The target was a DUF2147 domain-containing protein from Comamonadaceae. Its binding site was a largely acidic surface of β-strands and adjoining loops, and the binder was an 83-residue helical miniprotein.

Target sequence: MLRLALLACALALHGAARAQPASPAACPGADELAHVHLIGLWRAEFEGLAQGATLLLGQHPELAESVRGAINRNGERAEVSGDVDDGDVTLEESANGVNISATWWGTMEEGSCGKTIKGTWQGAGDSPARAFVLRKLPDSR

Starting binder sequence: MTPEEYFREMEEIEEEFVKIAEKAAKKNPSLKGDVEILKQSAKDFKENHAELVSAGGSPKEVKKHFKAFKSYFGRFIRQLLLR

Structure prediction before any mutation:
């Protein structure tokens, strides 16, 4: 009797606590944005800089709810990784694969269906913070 | 969520990330110090959570602390795995 009740309780807890997430919305609201919506090709523009960047983001191989990829600035590459937590997009760059060389914090632009992210970019140390816009590019593949 | 539920979520995230970090440190021993920093940081966040709750912290303050925990740990583990 006690063993049966514990088994039923444990199954209920596991089911409730581990419910499968719903399929990601095709046009998410800001609170529905998830890492899968970051997967793809992006164009970044920065306040006060003529030079932008291109990001290619994919599924992180070891973290189920993160992305990993690369950023390219006129042929100079750095690694990028990040996630989405409660609508907040966080990315970090690493030019040398050891240290973070820049960080991004942003949110989805309302009505963009996950295609536009705006926020603040911060380079290493003494670099001034800059506003950024990320726009998801059409997937040619 | 209750403060107790947030605390359990912190423990679950800590356990998952420590397991991943320890696996990485087996392949790259230079990460062993970082694994210890991860563990100590988790202990500190959990202690700060308990202090916030015992001081009568509001639901908003408790959620904000939990969000700070997730942000810190997410960035930490992603940086660790770059190496």
């Amino acid at each position: 009797m006690l063993r049966l009740a514990l088994l039923a309780c444990a199954l209920a807890l596991h089911g409730a606590a581990r419910a499968q997430p719903a399929s990601p919305a095709a046009c998410p609201g800001a609170d529905e944005l998830a890492h899968v919506h970051l997967i793809g090709l992006w164009r970044a523009e920065f306040e006060g800089l003529a030079q932008g960047a291109t990001l290619l983001l994919g599924q992180h191989p070891e973290l189920a709810e993160s992305v990993r990829g690369a950023i390219n600035r006129n042929g100079e590459r750095a690694e990028v990784s990040g996630d989405v937590d409660d609508g907040d997009v966080t990315l970090e760059e690493s030019a040398n694969g050891v240290n973070i060389s820049a960080t991004w914090w942003g949110t989805m632009e309302e009505g963009s269906c996950g295609k536009t992210i705006k926020g603040t970019w911060q380079g290493a140390g003494d670099s001034p913070a800059r506003a950024f816009v990320l726009r998801k590019l059409p997937d040619s593949r | 969520m209750t403060p107790e539920e947030y605390f359990r979520e912190m423990e679950e995230i800590e356990e998952e990330f420590v397991k991943i970090a320890e696996k990485a440190a087996k392949k790259n021993p230079s990460l062993k110090g970082d694994v210890e920093i991860l563990k100590q940081s988790a202990k500190d966040f959990k202690e700060n959570h308990a202090e916030l709750v015992s001081a009568g912290g509001s639901p908003k303050e408790v959620k904000k602390h939990f969000k700070a925990f997730k942000s810190y740990f997410g960035r930490f583990i992603r940086q660790l795995l770059l190496r």

In the starting complex, binder helix 3 lay across the strands bearing target E79, D83, D85, D88 and E92, and reached the hydrophobic target loop residues L63, V98 and I100. All structures and mutational effects were predicted by a computational model, not measured.

## Variant 1: I77M

I77M, in helix 3, gave a large predicted gain and became the working design. Both side chains packed against target L63, but with methionine present, binder F17 in helix 1 also met that leucine. The longer, unbranched side chain may have allowed a better fit around L63.

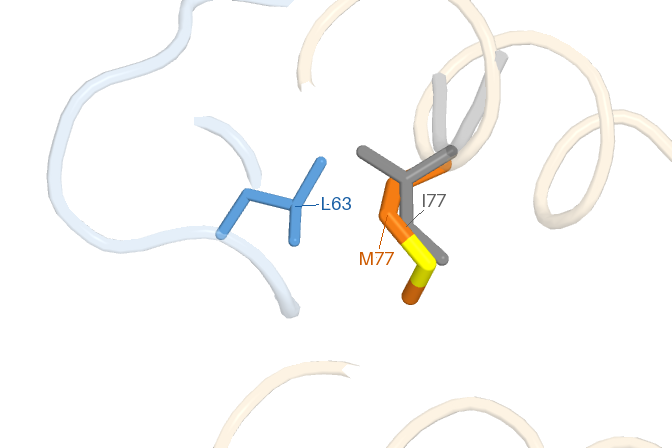
I77M beside target L63, with the old side chain in gray, the new one in orange and target residues in blue. The close-ups each come from a single predicted structure, whose polar contacts are dashed; only those that persist from model to model count as bonds in the text.

## Variant 2: F17N

With F17N in helix 1, predicted binding was essentially unchanged, and the mutation was not kept. Phenylalanine had rested against target L63, whereas the smaller, polar asparagine only grazed it. The F17 contact therefore seemed dispensable and was unlikely to explain the benefit of I77M.

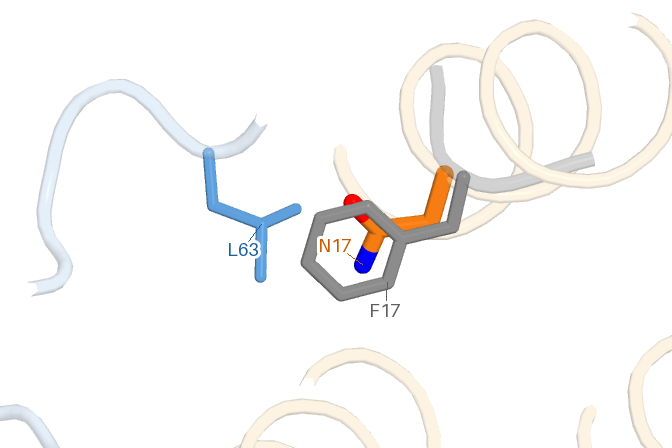
F17N beside target L63.

## Variant 3: R75Y/Q79Y

The helix 3 pair R75Y/Q79Y made the design far less likely to bind, by the model, and was discarded. Binder R75 had formed a salt bridge with target E92, and both original residues had packed against target I100. The variant could not be placed reliably. Lost charge or added aromatic bulk may have mattered, but neither mutation was tested alone.

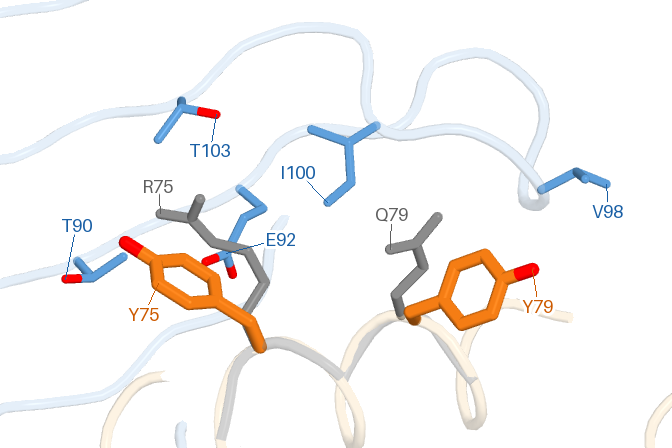
R75Y/Q79Y superimposed on the earlier pose, with target E92, V98 and I100.

## Variant 4: R75K

R75K made no appreciable difference to predicted binding, so arginine was retained. Lysine still lay against target E92 and I100 but lacked the salt bridge to E92, while binder K70 gained packing against target D85. A long, positive side chain appeared sufficient here even without a direct ion pair.

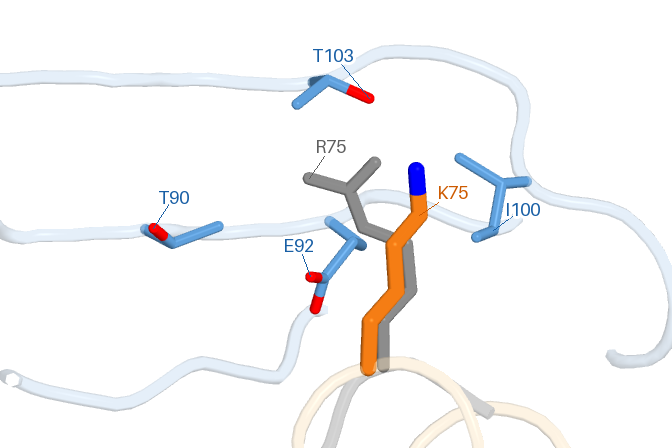
R75K with target T90, E92, I100 and T103.

## Variant 5: R78D

A large predicted loss followed R78D, in helix 3, and it was rejected. Arginine had formed salt bridges with target D83 and E92 while lying against L63, S66, S81 and G82. Aspartate yielded no dependable complex. It probably fell short of these surfaces and brought a repulsive charge toward the target carboxylates.

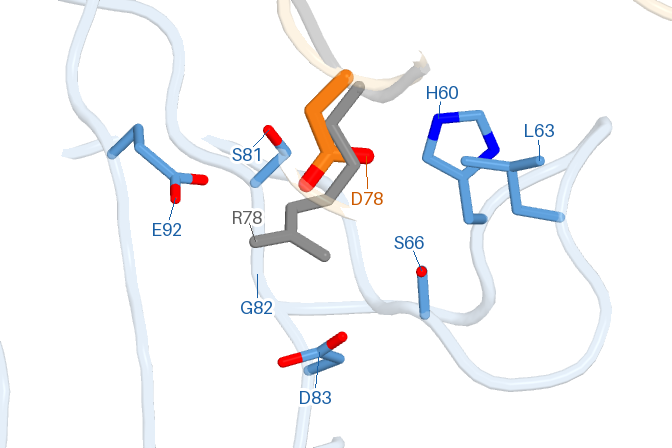
R78D superimposed on the earlier pose, with target L63, S66, S81, G82, D83 and E92.

## Variant 6: K67R/R75W

K67R/R75W, both in helix 3, produced a large predicted loss and was not carried forward. In the working design, binder K67 only brushed target D85, D86 and D88, whereas R75 paired with target E92 and contacted I100. The variant's binding mode was uncertain. A rigid, neutral tryptophan may have been unsuitable beside E92, although its effect could not be separated from that of K67R.

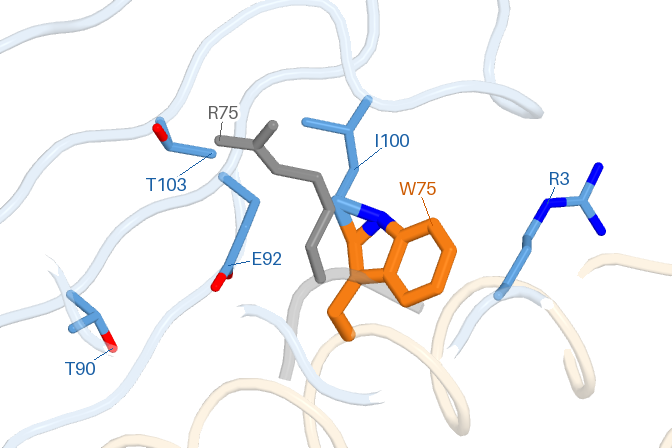
R75W with target T90, E92, I100 and T103.

## Variant 7: N48K/K63H

By the model, N48K/K63H was more likely to bind, and both mutations entered the working design. Binder position 48, in helix 2, had no persistent target contact before or after. At position 63, in helix 3, lysine and histidine each made only marginal contact with target D86. These contacts did not explain the gain, and neither mutation could be credited individually.

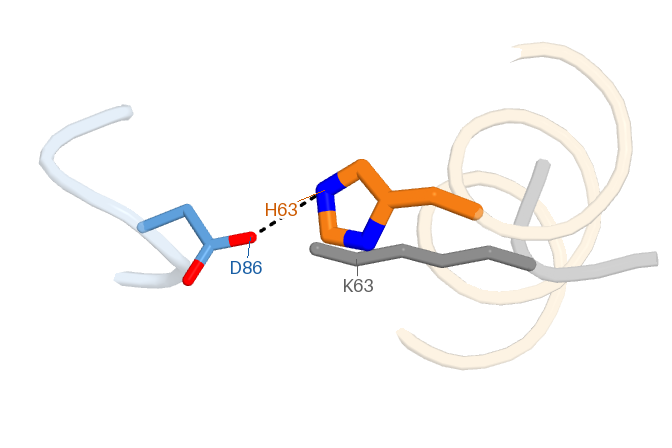
K63H beside target D86.

## Variant 8: R8E/M77L

Combining R8E in helix 1 with M77L in helix 3 caused a large predicted loss, and neither was kept. Binder position 8 made no lasting target contact with either residue, and leucine packed against target L63 as methionine had. The contacts thus offered no clear explanation. Leucine's branched shape might have fitted less well, or the charge reversal might have reduced long-range attraction to the acidic site.

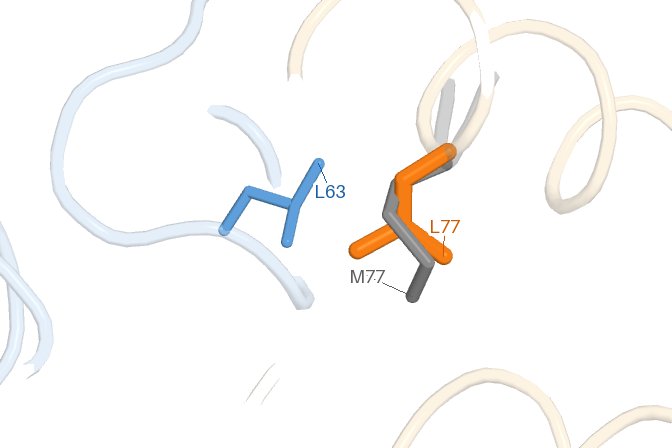
M77L beside target L63.

## Variant 9: K70Q

K70Q, in helix 3, left the design much less likely to bind, by the model, and was dropped. Lysine had lain against target D85 and formed a salt bridge with it. With glutamine, no reliable arrangement of the two proteins emerged. Since glutamine is polar but neutral, hydrogen-bonding capacity alone seemed a poor substitute for the lysine ion pair.

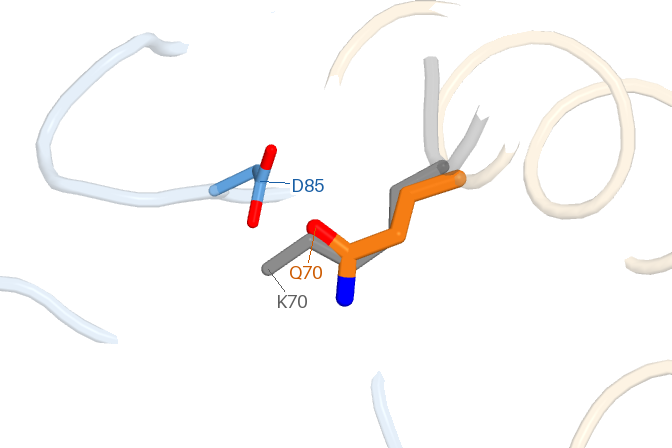
K70Q superimposed on the earlier pose, with target D85.

## Variant 10: H63R

The predicted effect of H63R was neutral, and histidine stayed in the working design. Arginine formed a salt bridge with target D86, which histidine had scarcely reached. An ion pair at this loop may have gained little over the cost of desolvating and ordering its side chains.

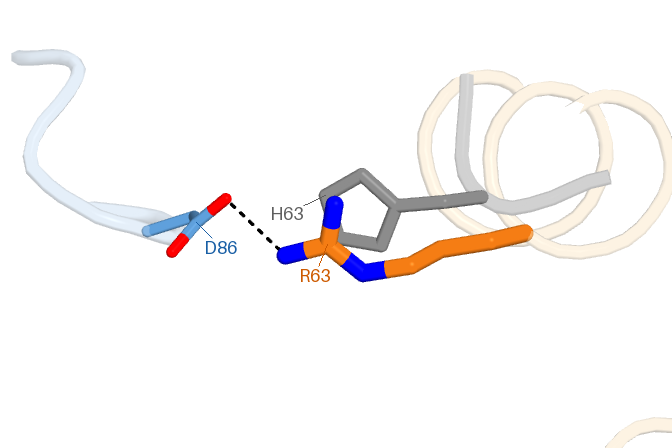
H63R beside target D86.

## Variant 11: K67E/K70R

K67E/K70R resulted in a large predicted loss and was set aside. In the working design, binder K67 now formed salt bridges with target D85 and D88 and a hydrogen bond to the D85 backbone, while K70 also paired with D85. The new E67 placed a negative charge near that aspartate. The binder shifted, R70 paired with target E65 instead, and binder L81 lost its packing against target H60. Charge repulsion was a plausible cause, though K70R may also have contributed.

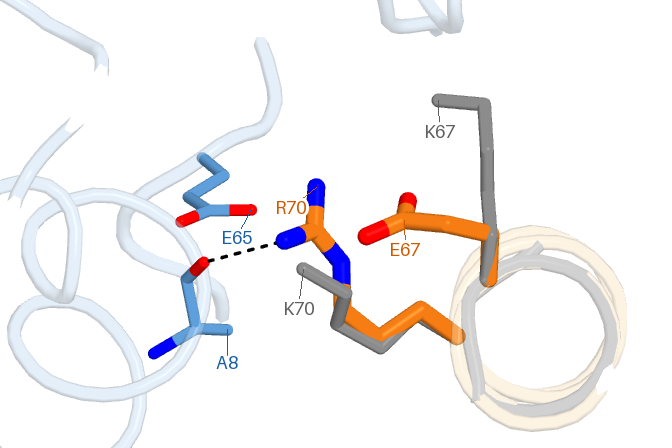
K67E/K70R with the earlier binder superimposed on the new pose, showing target A8 and E65.

## Variant 12: K67L

The K67L variant was less likely to bind, by the model, so lysine was kept. Leucine packed against target D86 but gave up the salt bridges to D85 and D88 and the hydrogen bond to the D85 backbone. Nonpolar contact apparently could not replace these interactions on so acidic a patch.

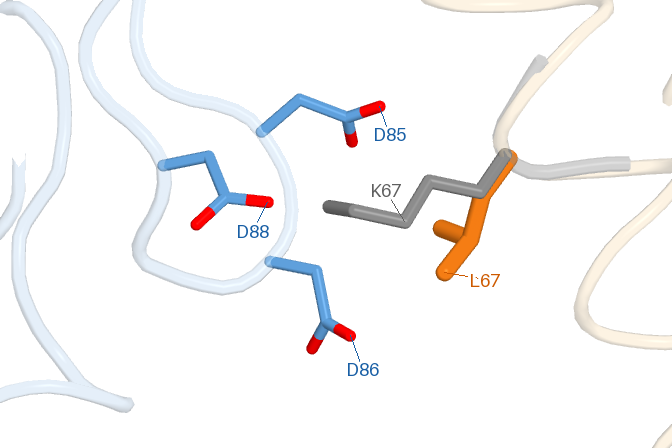
K67L with target D85, D86 and D88.

## Variant 13: E9R/R75A

E9R/R75A gave a predicted loss and was not adopted. Neither residue at binder position 9, in helix 1, engaged the target consistently. Alanine at position 75 hardly reached target E92, losing both the salt bridge and the packing against target I100. This truncation offered the more direct explanation, but an effect of E9R could not be excluded.

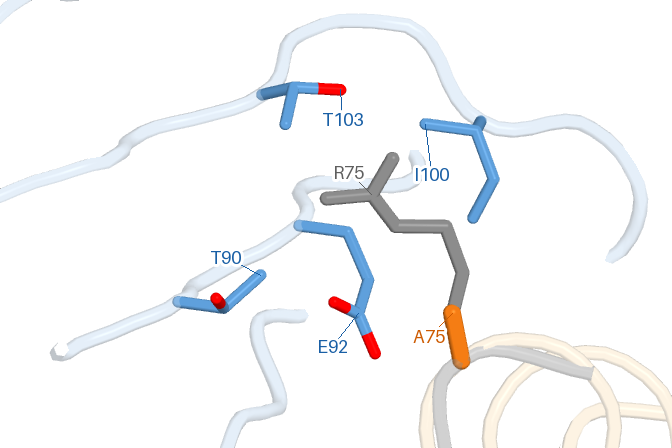
R75A with target T90, E92, I100 and T103.

## Variant 14: K67R/K70E

For K67R/K70E the predicted loss was large, and the working design was left as it was. Both binder lysines had paired with target D85, and K67 with D88 as well. The model could not position the variant with confidence. Glutamate at position 70 would be expected to repel D85, in keeping with the sensitivity seen in K70Q, but the role of K67R remained unresolved.

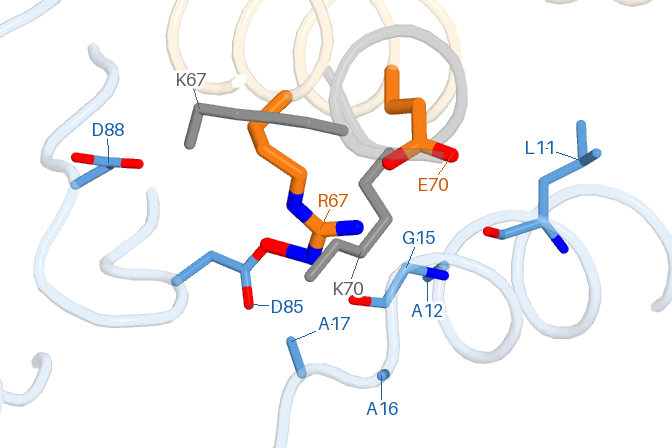
K67R/K70E with target L11, A12, G15, A16, A17, D85 and D88.

## Variant 15: G74K/R78K

G74K/R78K, in helix 3, was far less likely to bind, by the model, and was not retained. Lysine at binder position 74 packed against target D83, which glycine had only skimmed. Binder K78 preserved the salt bridges to target D83 and E92 but no longer packed against L63, S66 or E92. The reduced packing may have been costly, although this pair alone could not distinguish it from an effect of G74K.

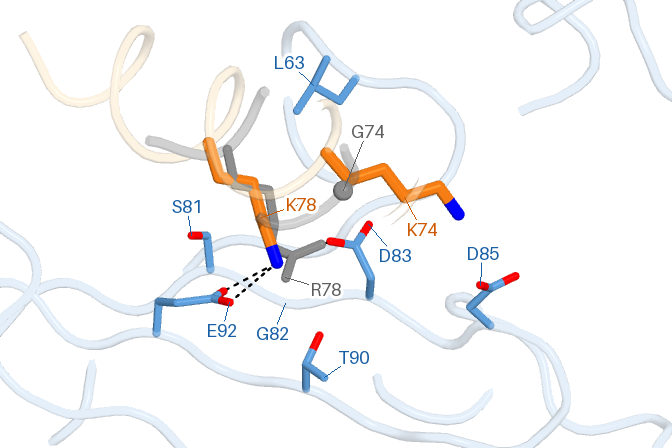
G74K/R78K with target L63, S81, G82, D83 and E92.

## Variant 16: R78K

On its own, R78K gave a large predicted loss and was rejected, showing that such a loss did not require G74K. Lysine again kept the salt bridges to target D83 and E92 while losing packing against L63, S66 and E92. Binder L81 also ceased to pack against target H60. The position thus appeared to need the reach and flat guanidinium group of arginine as well as its charge.

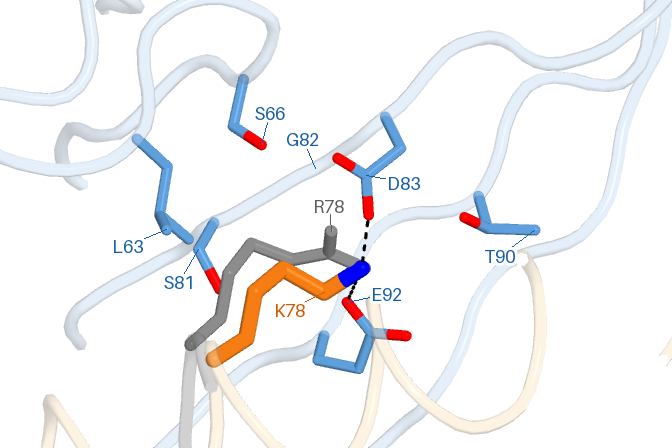
R78K with target L63, S66, S81, G82, D83 and E92.

## Variant 17: L82R

L82R, near the end of helix 3, brought a predicted gain and joined the working design. Leucine had packed against target E79, S94 and G97. Arginine formed a salt bridge with E79, donated hydrogen bonds to target S81 and the E92 backbone, and packed against S94, G97 and V98. Binder Q79 also gained a hydrogen bond to the target V98 backbone. Arginine probably suited this largely polar surface because it satisfied acceptors that leucine could only cover.

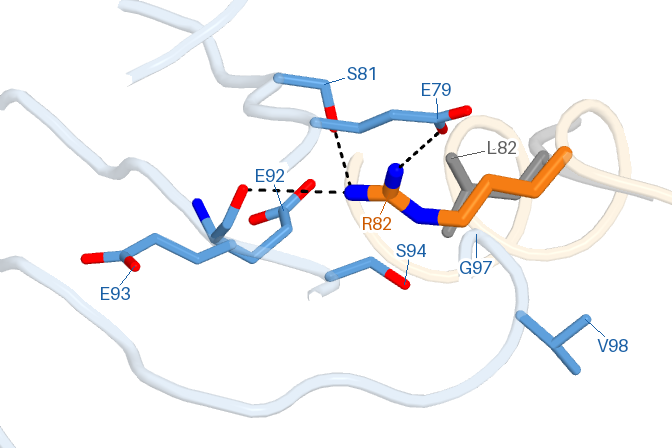
L82R with target E79, S81, E92, S94, G97 and V98.

## Variant 18: K70Y

K70Y led to a large predicted loss and was not kept. Lysine had supplied a salt bridge to target D85, and the tyrosine variant had no well-defined placement on the target. As with glutamine, removal of the positive charge was a likely cause, possibly compounded here by the bulky ring.

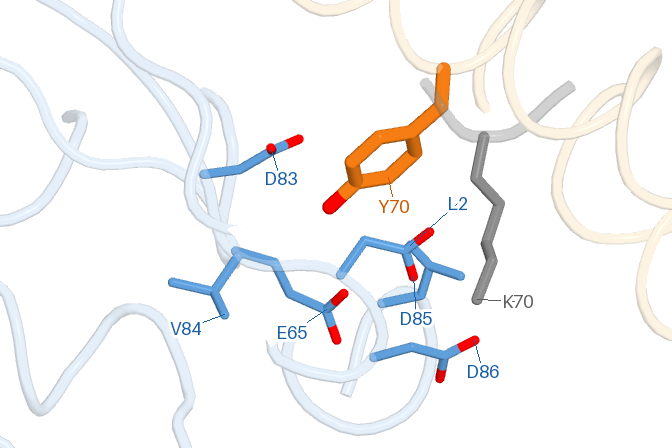
K70Y superimposed on the earlier pose, with target D83, V84, D85 and D86.

## Final design and target preferences

The best design was variant 17, which carried N48K/K63H/I77M/L82R. By the model, it was far more likely to bind than the starting design, and its interface was predicted with confidence.

Final binder sequence: MTPEEYFREMEEIEEEFVKIAEKAAKKNPSLKGDVEILKQSAKDFKEKHAELVSAGGSPKEVHKHFKAFKSYFGRFMRQLLRR

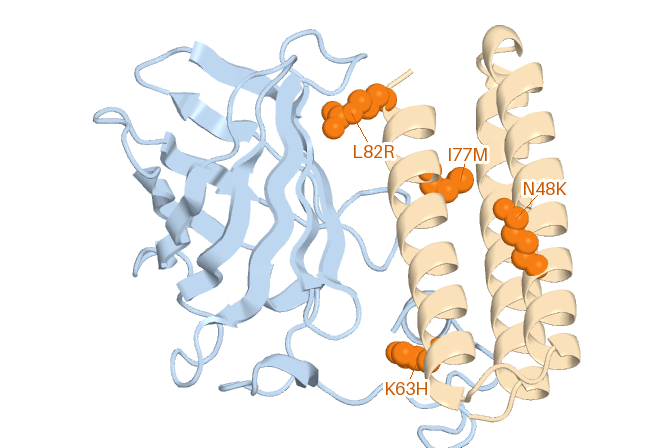
The final complex, with the target in pale blue, the binder in pale orange and side chains that differ from the start as orange spheres.

The predictions favored a helix presenting long, basic side chains to the target's acidic strands. Arginine was preferred at binder position 78, between target D83 and E92, and over leucine at position 82, beside target E79 and S81. Lysines at positions 67 and 70 suited the patch around target D85, where arginine was tried only alongside other mutations. Position 75, next to target E92 and I100, accepted either arginine or lysine. Around these charges, binder M77 and L81 covered target L63, with methionine strongly favored over isoleucine, and binder Q79 contacted target V98 and I100.

The predictions disfavored acidic residues facing the target carboxylates, the neutral replacements tried at binder positions 67 and 70, and even the conservative lysine at position 78. Aromatic residues or alanine at position 75 and leucine at position 77 also fared poorly, though only in paired mutations. Contacts were not equally valuable: losing the packing of binder F17 or adding a salt bridge from position 63 left predicted binding about the same.